The target is a cysteine-rich CPCC domain-containing protein from Methylobacterium, or possibly one domain of it. The site is mostly loop, with adjoining pieces of strand and helix.

Target sequence: MSSSPDSQSGESVAVTFRGRGYARLRGTKLSVLICPRCSQRNAPKAADQGYCQWCAYEPSRDDIEPAQAA

Starting antibody Fv: VH: QVQLVESGGGVVRPGRSLRLSCAASGFTFSDHWMNWVRQAPGKGLEWVAYIMSDGSVTYYRDSVKGRFTISRDDSKNTLYLQMNSLRTEDTAVYYCARSNFIILSPIKFTYVMDVWGLGTTVTVSS VL: DIVMTQSPLSLSVTPGEPASISCRSSQSLGDYDDLNFLDWYLQKPGHSPQLLIYLASNRFSGVPDRFSGSGSGTEYTLKISRVEAEDVGVYYCMQNLEPPLTFGQGTKLEIK

The two are predicted to dock like this:
Amino acid sequence: MSSSPDSQSGESVAVTFRGRGYARLRGTKLSVLICPRCSQRNAPKAADQGYCQWCAYEPSRDDIEPAQAA
Amino acid sequence: QVQLVESGGGVVRPGRSLRLSCAASGFTFSDHWMNWVRQAPGKGLEWVAYIMSDGSVTYYRDSVKGRFTISRDDSKNTLYLQMNSLRTEDTAVYYCARSNFIILSPIKFTYVMDVWGLGTTVTVSS
Amino acid sequence: DIVMTQSPLSLSVTPGEPASISCRSSQSLGDYDDLNFLDWYLQKPGHSPQLLIYLASNRFSGVPDRFSGSGSGTEYTLKISRVEAEDVGVYYCMQNLEPPLTFGQGTKLEIK
């Protein structure tokens, strides 16, 4: 479960890209933490750029889904 | 047994080209990102380039970008480094190294260079 | 690029005594899960490098337990609890938080 009322108050929400990768979404700001293409981790400074620092893949916002609960 | 063997080193004048090869055996080559790392005489290690497992993405240190090309031929289990416009500062032993995925838990994982070749020597001198 | 600075650059140790090597990075190597992307390598005389430690503190397979790594953020330490003759060589730290991958200058370990 990723979505909650708290996400509207500025809290970030965990998301995937069609079940792959990992990112956090706060409003329209997307922080890509794990690349859905190559599975590499973005450094914290790179995460806010919206693409993978290792392979240059830019995940599509159309692929965004709530992250499944563990 | 997992093994990497470099070849193609030699002595060349500045401005010339060399092509290094790295023959891989004992593992599924196509599953791994691959790296070149070099070491100038009496100096430390310097990472040069990597190539993604499917060959579609490469990354180079700034000092070789535009002059060196990393490539792979998975049908031959071979990594290559094409070195053009060689300079005296490119003189080094060149190692190939595989990147391997290590996972300790769902949130604790990394890629490491766990297997290295023996190196091949490139000397660029006038 | 992240600059990695090692100290000391050379170390002479009596067999059986401890050794400690420091590595400092120009920026934090920590990520959002508090993992620290710092690896340690050893290059023995006449050999290619071999991995010792990954994620700052995890020993690679086959590495003796006298080797330990610690640290976080910008400061990391490799310790050898009791130096043996086979430990002679040059030790490198390396960051793999972001490309380009970068090594420290190396620390040469010798036996007195």

HC and LC mark the antibody's heavy and light chains, each numbered sequentially, and residues without a prefix belong to the target. The site includes R37 to A43 and Q53 to C55 in loops, L33 and I34 on a strand, and the helical P44, A47 and D48. All structures and binding outcomes here are computed, not measured in a laboratory. Each round alters the reference, the best design so far.

Round 1. What happens when HC Y50L and HC M52W redistribute bulk in CDR-H2?

Result: The variant is predicted to bind far worse. In the reference, HC Y50 lies against W54 and hydrogen-bonds to its backbone, while HC M52 touches R37 and C38. Leucine cannot make that bond and tryptophan may crowd the loop, but the variant has no reliable pose to confirm either idea.

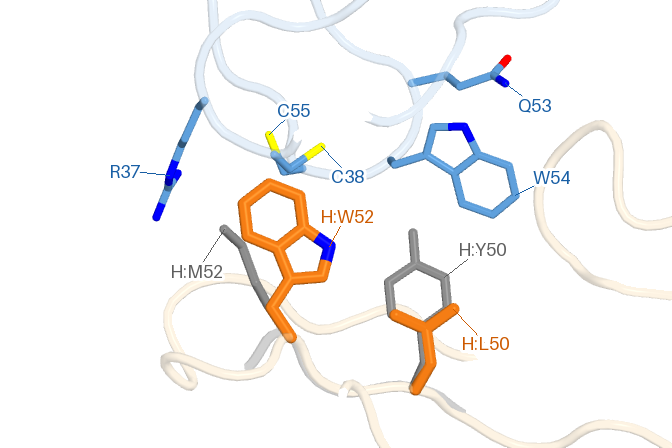
HC M52W and HC Y50L overlaid on the reference pose near R37, C38 and W54, with old side chains gray, new ones orange and target residues blue. These views use one predicted model apiece and draw its polar contacts as dashes; the text follows the consensus of the predictions, so the two can differ.

Round 2. How do two tyrosines in CDR-L1, LC D31Y and LC L35Y, fare?

Result: The pair underperforms in silico and cannot be placed with confidence. LC D31 forms a salt bridge with R41, which LC L35 only grazes, so losing the negative charge is a plausible cost.

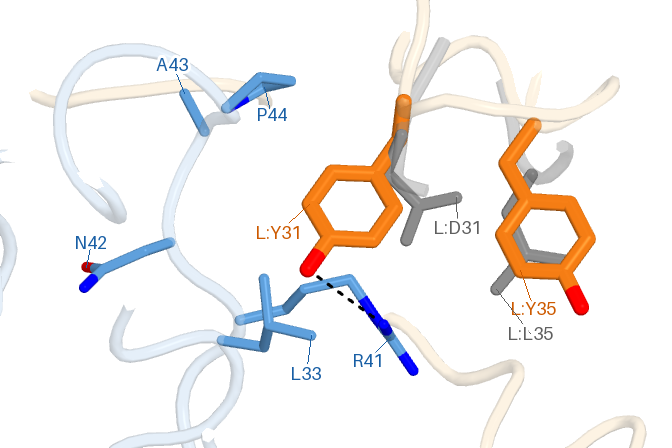
LC D31Y and LC L35Y near R41 and P44.

Round 3. What if HC F109D and LC Y32D add negative charge?

Result: This is a poorer predicted binder, with an uncertain pose. In the reference, HC F109 in CDR-H3 rests on I34 and R41, and LC Y32 in CDR-L1 on L33. Aspartate may suit these partly nonpolar surroundings badly, though the two effects cannot be separated.

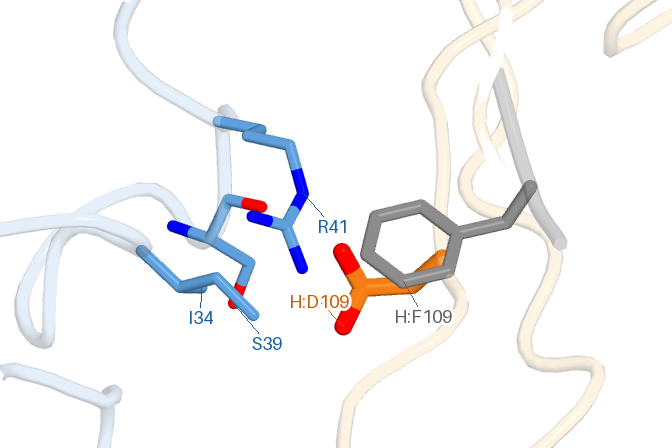
HC F109D beside I34, S39 and R41.

Round 4. What does an aromatic ring do in CDR-L3, with LC L97F?

Result: The modelled interface improves. Phenylalanine keeps leucine's contact with A43 and its backbone hydrogen bond to Q53, and also reaches P44. Aromatic faces pair well with proline rings, which probably helps. Nearby, LC Y32 now meets D48 and LC L35 settles against R41. The change enters the reference.

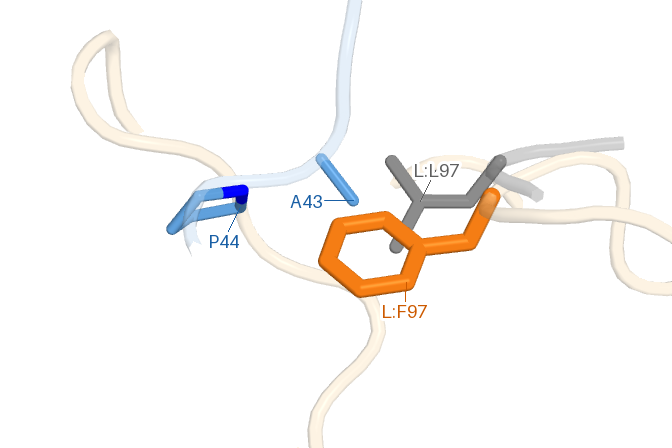
LC L97F beside A43 and P44.

Round 5. Does HC K108I, which removes a charge from CDR-H3, matter?

Result: The variant is predicted to bind better and becomes the reference. Lysine only brushes R41 and isoleucine has no lasting target contact, so contacts do not explain the gain. Less repulsion near the positive R41 is one possibility.

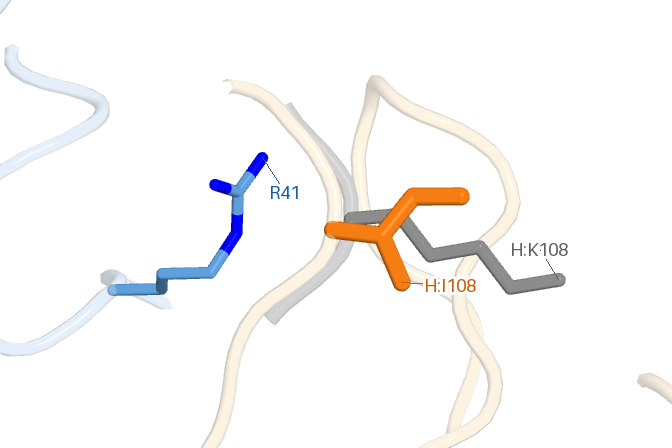
HC K108I near R41.

Round 6. How about two conservative changes, HC V57L and LC Y32F?

Result: The modelled interface deteriorates sharply. In CDR-H2, HC L57 keeps C55 and adds A56. LC Y32 by now touches L33, P44 and D48 and hydrogen-bonds to D48, whereas phenylalanine lies against L33, I34 and R41. HC W33 also loses Q40. The missing hydroxyl is a reasonable suspect, though it is not tested alone.

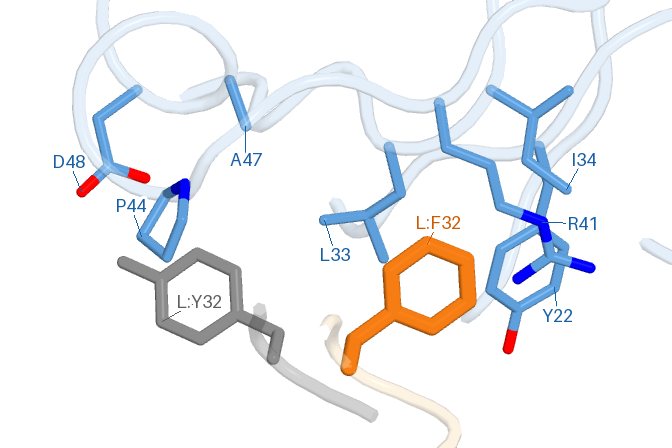
LC Y32F among L33, I34, R41, P44 and D48.

Round 7. What follows when LC D31L trades a charge for a nonpolar group of similar size?

Result: It is a far poorer predicted binder. Leucine touches R41 and P44, but the salt bridge to R41 is gone, and neighbouring LC Y32 loses its hold on D48. Packing apparently cannot replace charge pairing here.

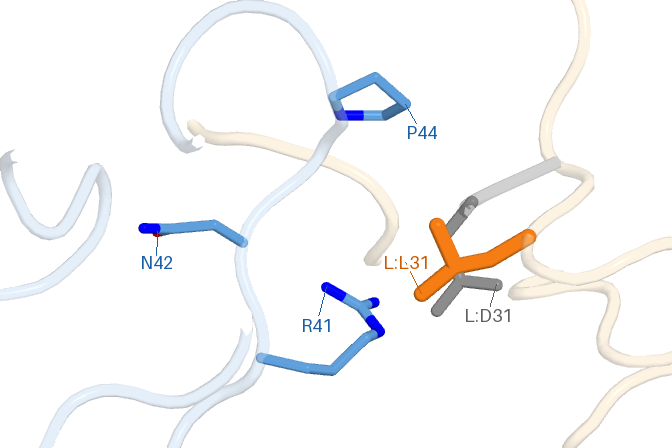
LC D31L beside R41, N42 and P44.

Round 8. What if HC F109G removes a side chain altogether?

Result: Predicted binding is about the same, and the reference stays. The ring's contacts with I34 and R41 give way to a hydrogen bond between the glycine and S39 backbones. HC I107 gains I34 but loses its backbone bond to R41, HC F101 reaches S39, and HC W33 trades C38 and Q40 for C55. Gains and losses seem to cancel.

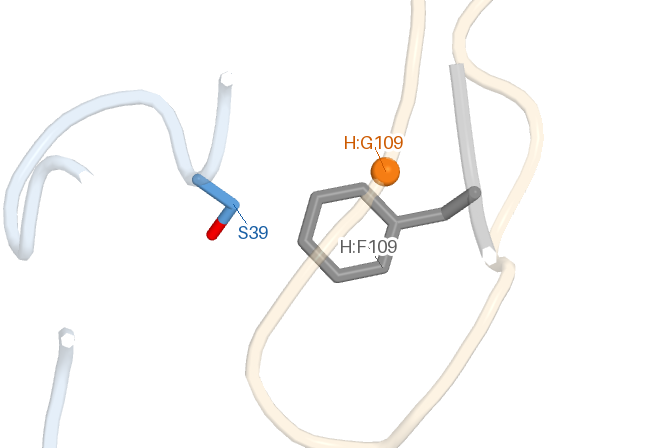
HC F109G near S39, with the old binder overlaid on the new pose.

Round 9. How does a smaller aromatic in CDR-H1, HC W33F, compare?

Result: It is far inferior by the score, and no dependable pose emerges. Tryptophan spans C38, Q40 and W54, joining both loop segments of the site. A single ring probably cannot cover that distance.

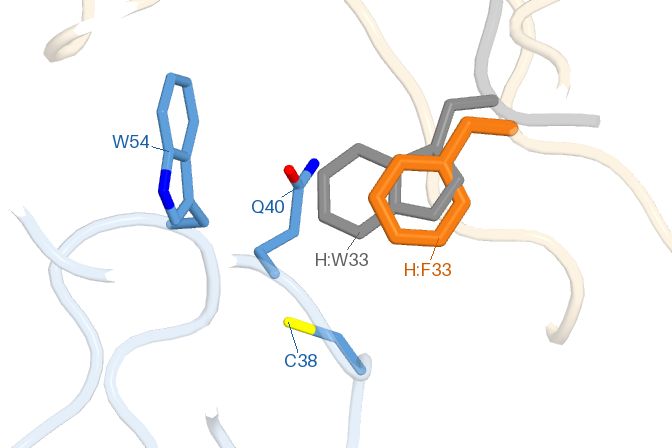
HC W33F beside C38, Q40 and W54.

Round 10. What comes of two leucines, HC Y111L and LC F97L?

Result: The variant underperforms heavily in silico. In CDR-H3, HC L111 still touches Q40 but lacks tyrosine's hydrogen bond to the C38 backbone. LC L97 gives up P44, and HC W33 loses W54. New CDR-H3 contacts with I34 and S39 apparently do not compensate.

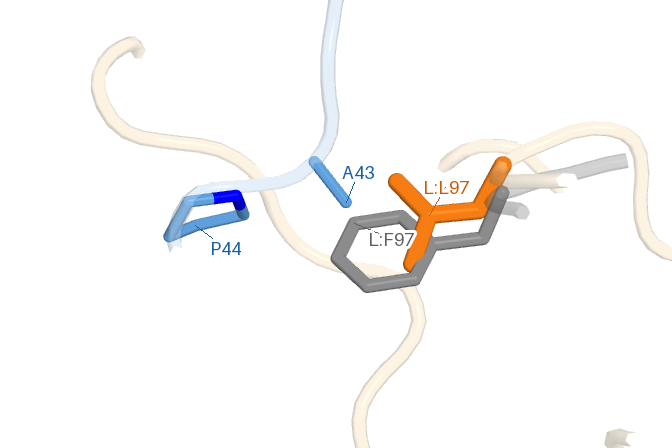
LC F97L beside A43 and P44.

Round 11. And a small polar residue, with HC W33S?

Result: This is predicted to bind far worse, and its placement is unresolved. Serine offers little surface to C38, Q40 and W54. Together with the phenylalanine variant, it suggests that the position needs the whole indole.

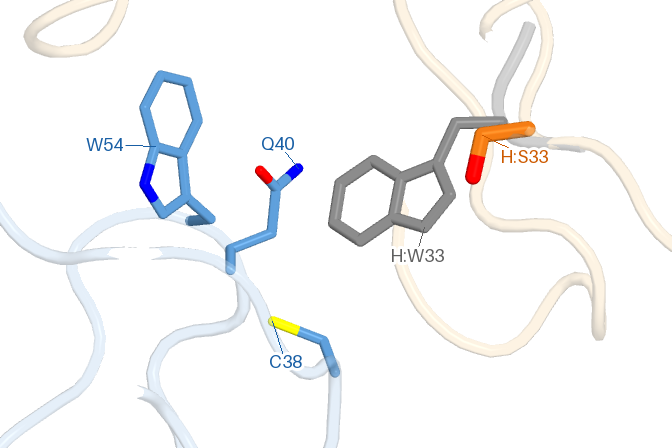
HC W33S near C38, Q40 and W54.

Round 12. What does glycine do in CDR-L1, with LC Y32G?

Result: The modelled interface deteriorates greatly. Tyrosine's contacts with L33, P44 and D48 vanish, and glycine makes no stable ones. R41 also loses its salt bridge with LC D33 and its packing with HC F109, so the tyrosine may help organize its surroundings.

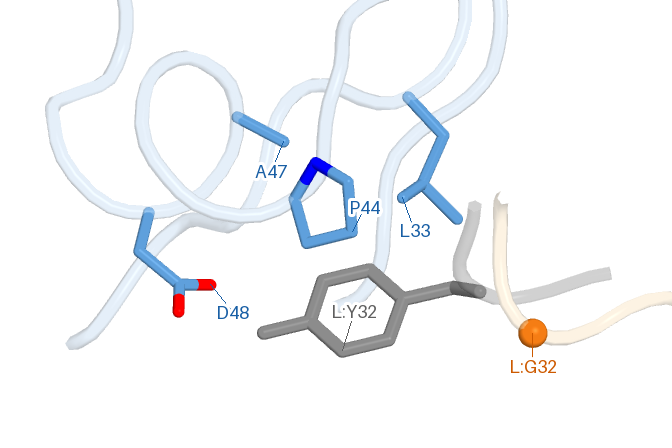
LC Y32G near L33, P44, A47 and D48.

Round 13. What if LC Y32D and LC E98Q move an acid from one loop to another?

Result: The design is a much poorer predicted binder, without a trustworthy pose. LC E98 in CDR-L3 only skims A43, Q53 and W54. Suspicion falls more on LC D32, which removes the ring and could repel D48, but either change may contribute.

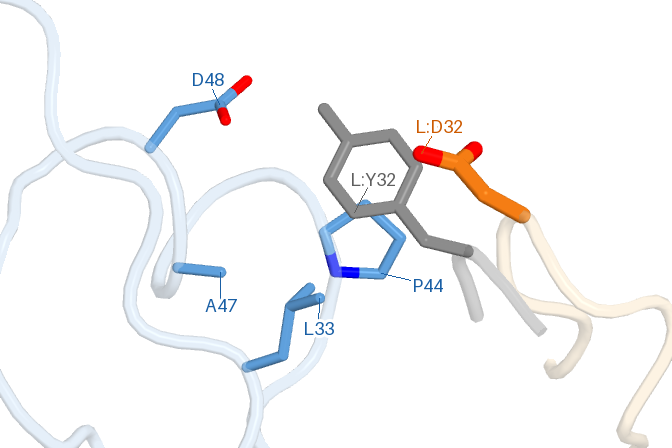
LC Y32D near L33, P44, A47 and D48.

Round 14. How do LC D31L and LC F97L behave together?

Result: They are far inferior by the score. The pose is uncertain, but earlier rounds suggest that both the R41 salt bridge and the ring's contact with P44 are forfeited.

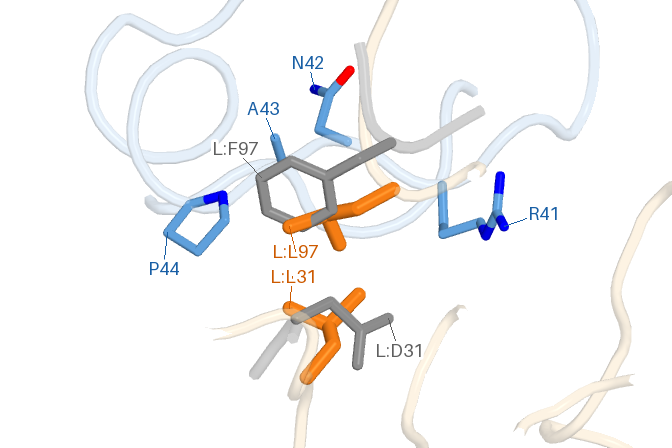
LC F97L and LC D31L around R41, A43 and P44.

Round 15. What about HC Y111M with LC E98L?

Result: The pair is predicted to bind much worse. Methionine retains Q40 but has no hydroxyl for the C38 backbone, while LC L98 turns a glancing contact with A43 into packing. The lost hydrogen bond may outweigh that gain, although removing the glutamate could also matter.

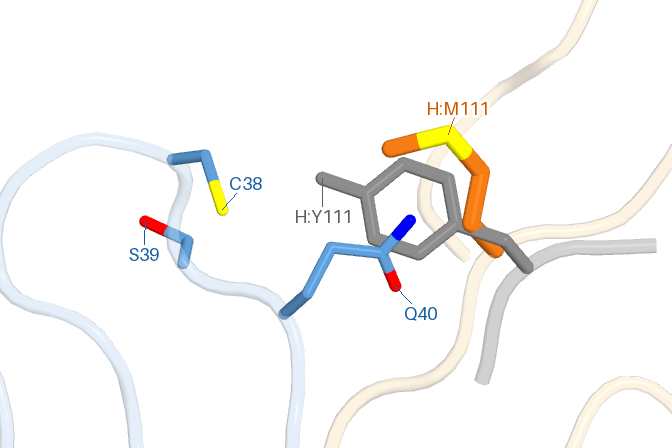
HC Y111M beside C38, S39 and Q40.

Round 16. What does LC F97L do alone?

Result: It underperforms in silico. The A43 contact and the backbone bond to Q53 survive, and only P44 is lost. This mirrors round 4 and supports a role for the ring against proline.

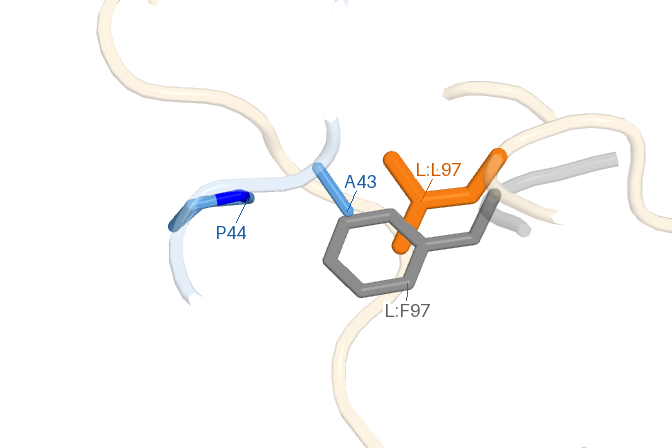
LC F97L next to A43 and P44.

Round 17. What happens with two beta-branched residues, HC F109T and LC G30V?

Result: The variant outperforms the reference in silico, and both changes are kept. HC T109 exchanges packing on I34 and R41 for a hydrogen bond from its backbone to R41. LC V30 in CDR-L1, like the glycine, merely grazes P44. HC F101 gains S39 and LC Y32 gains A47, so the loops may sit more snugly, but neither change can be credited alone.

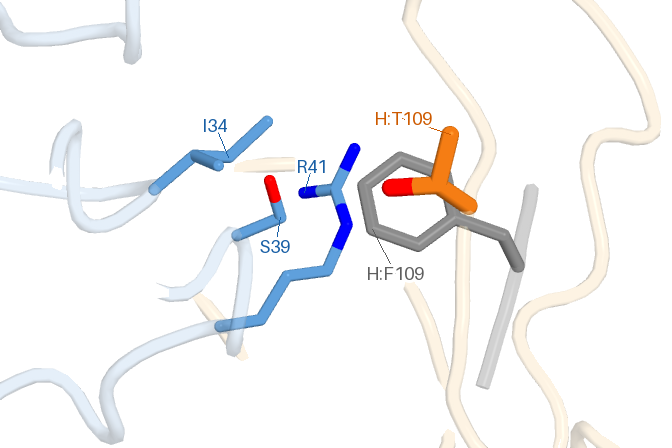
HC F109T beside I34, S39 and R41.

Round 18. How does HC Y111K fare alongside LC E98L?

Result: The modelled interface deteriorates severely. Lysine keeps Q40 but loses S39 and the bond to the C38 backbone, and HC T109 loses its bond to R41. LC L98 again lies against A43. The missing tyrosine is a likely cause, though every replacement of it comes with a second change.

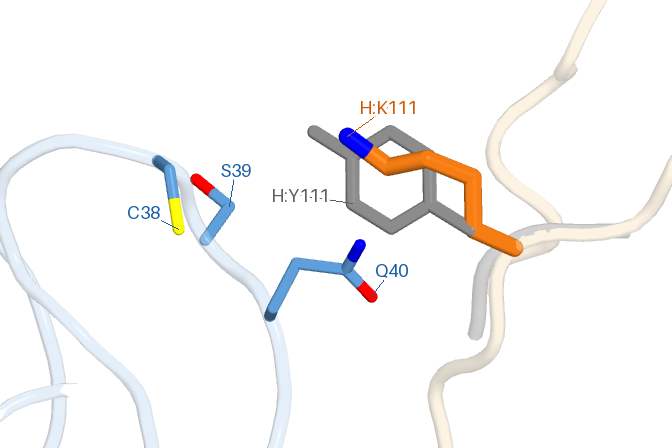
HC Y111K beside C38, S39 and Q40.

The best design is that of round 17, a far better predicted binder than the start. It carries HC K108I, HC F109T, LC G30V and LC L97F.

Its sequence: VH: QVQLVESGGGVVRPGRSLRLSCAASGFTFSDHWMNWVRQAPGKGLEWVAYIMSDGSVTYYRDSVKGRFTISRDDSKNTLYLQMNSLRTEDTAVYYCARSNFIILSPIITTYVMDVWGLGTTVTVSS VL: DIVMTQSPLSLSVTPGEPASISCRSSQSLVDYDDLNFLDWYLQKPGHSPQLLIYLASNRFSGVPDRFSGSGSGTEYTLKISRVEAEDVGVYYCMQNFEPPLTFGQGTKLEIK

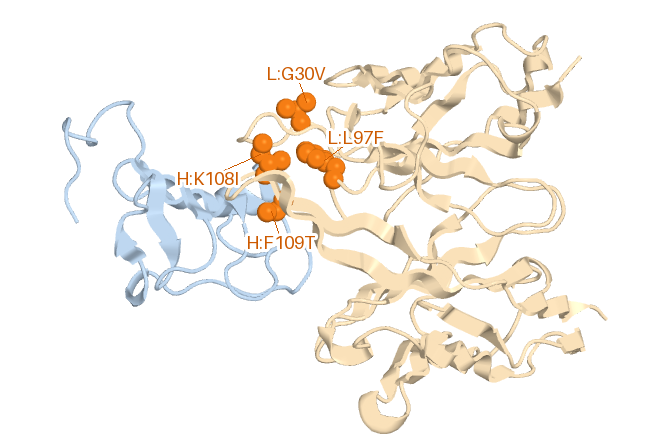
The final complex, with the target pale blue, the binder pale orange and side chains that differ from the start as orange spheres.

So what does this target want? The predictions favor aromatics at particular places: HC W33 across C38, Q40 and W54, LC F97 against A43 and P44, and LC Y32 between L33 and the helix, bonded to D48. Paired changes suggest, less firmly, keeping HC Y50 and HC Y111 for their hydrogen bonds to the target's backbone.

Around R41, the favored model has salt bridges from LC D31 and LC D33 and backbone bonds from HC I107 and HC T109. HC position 109 needs no ring, and isoleucine is preferred to lysine at HC 108. The predictions argue against shrinking the key aromatics, or trading the LC D31 charge or the tyrosine hydrogen bonds for extra nonpolar contact.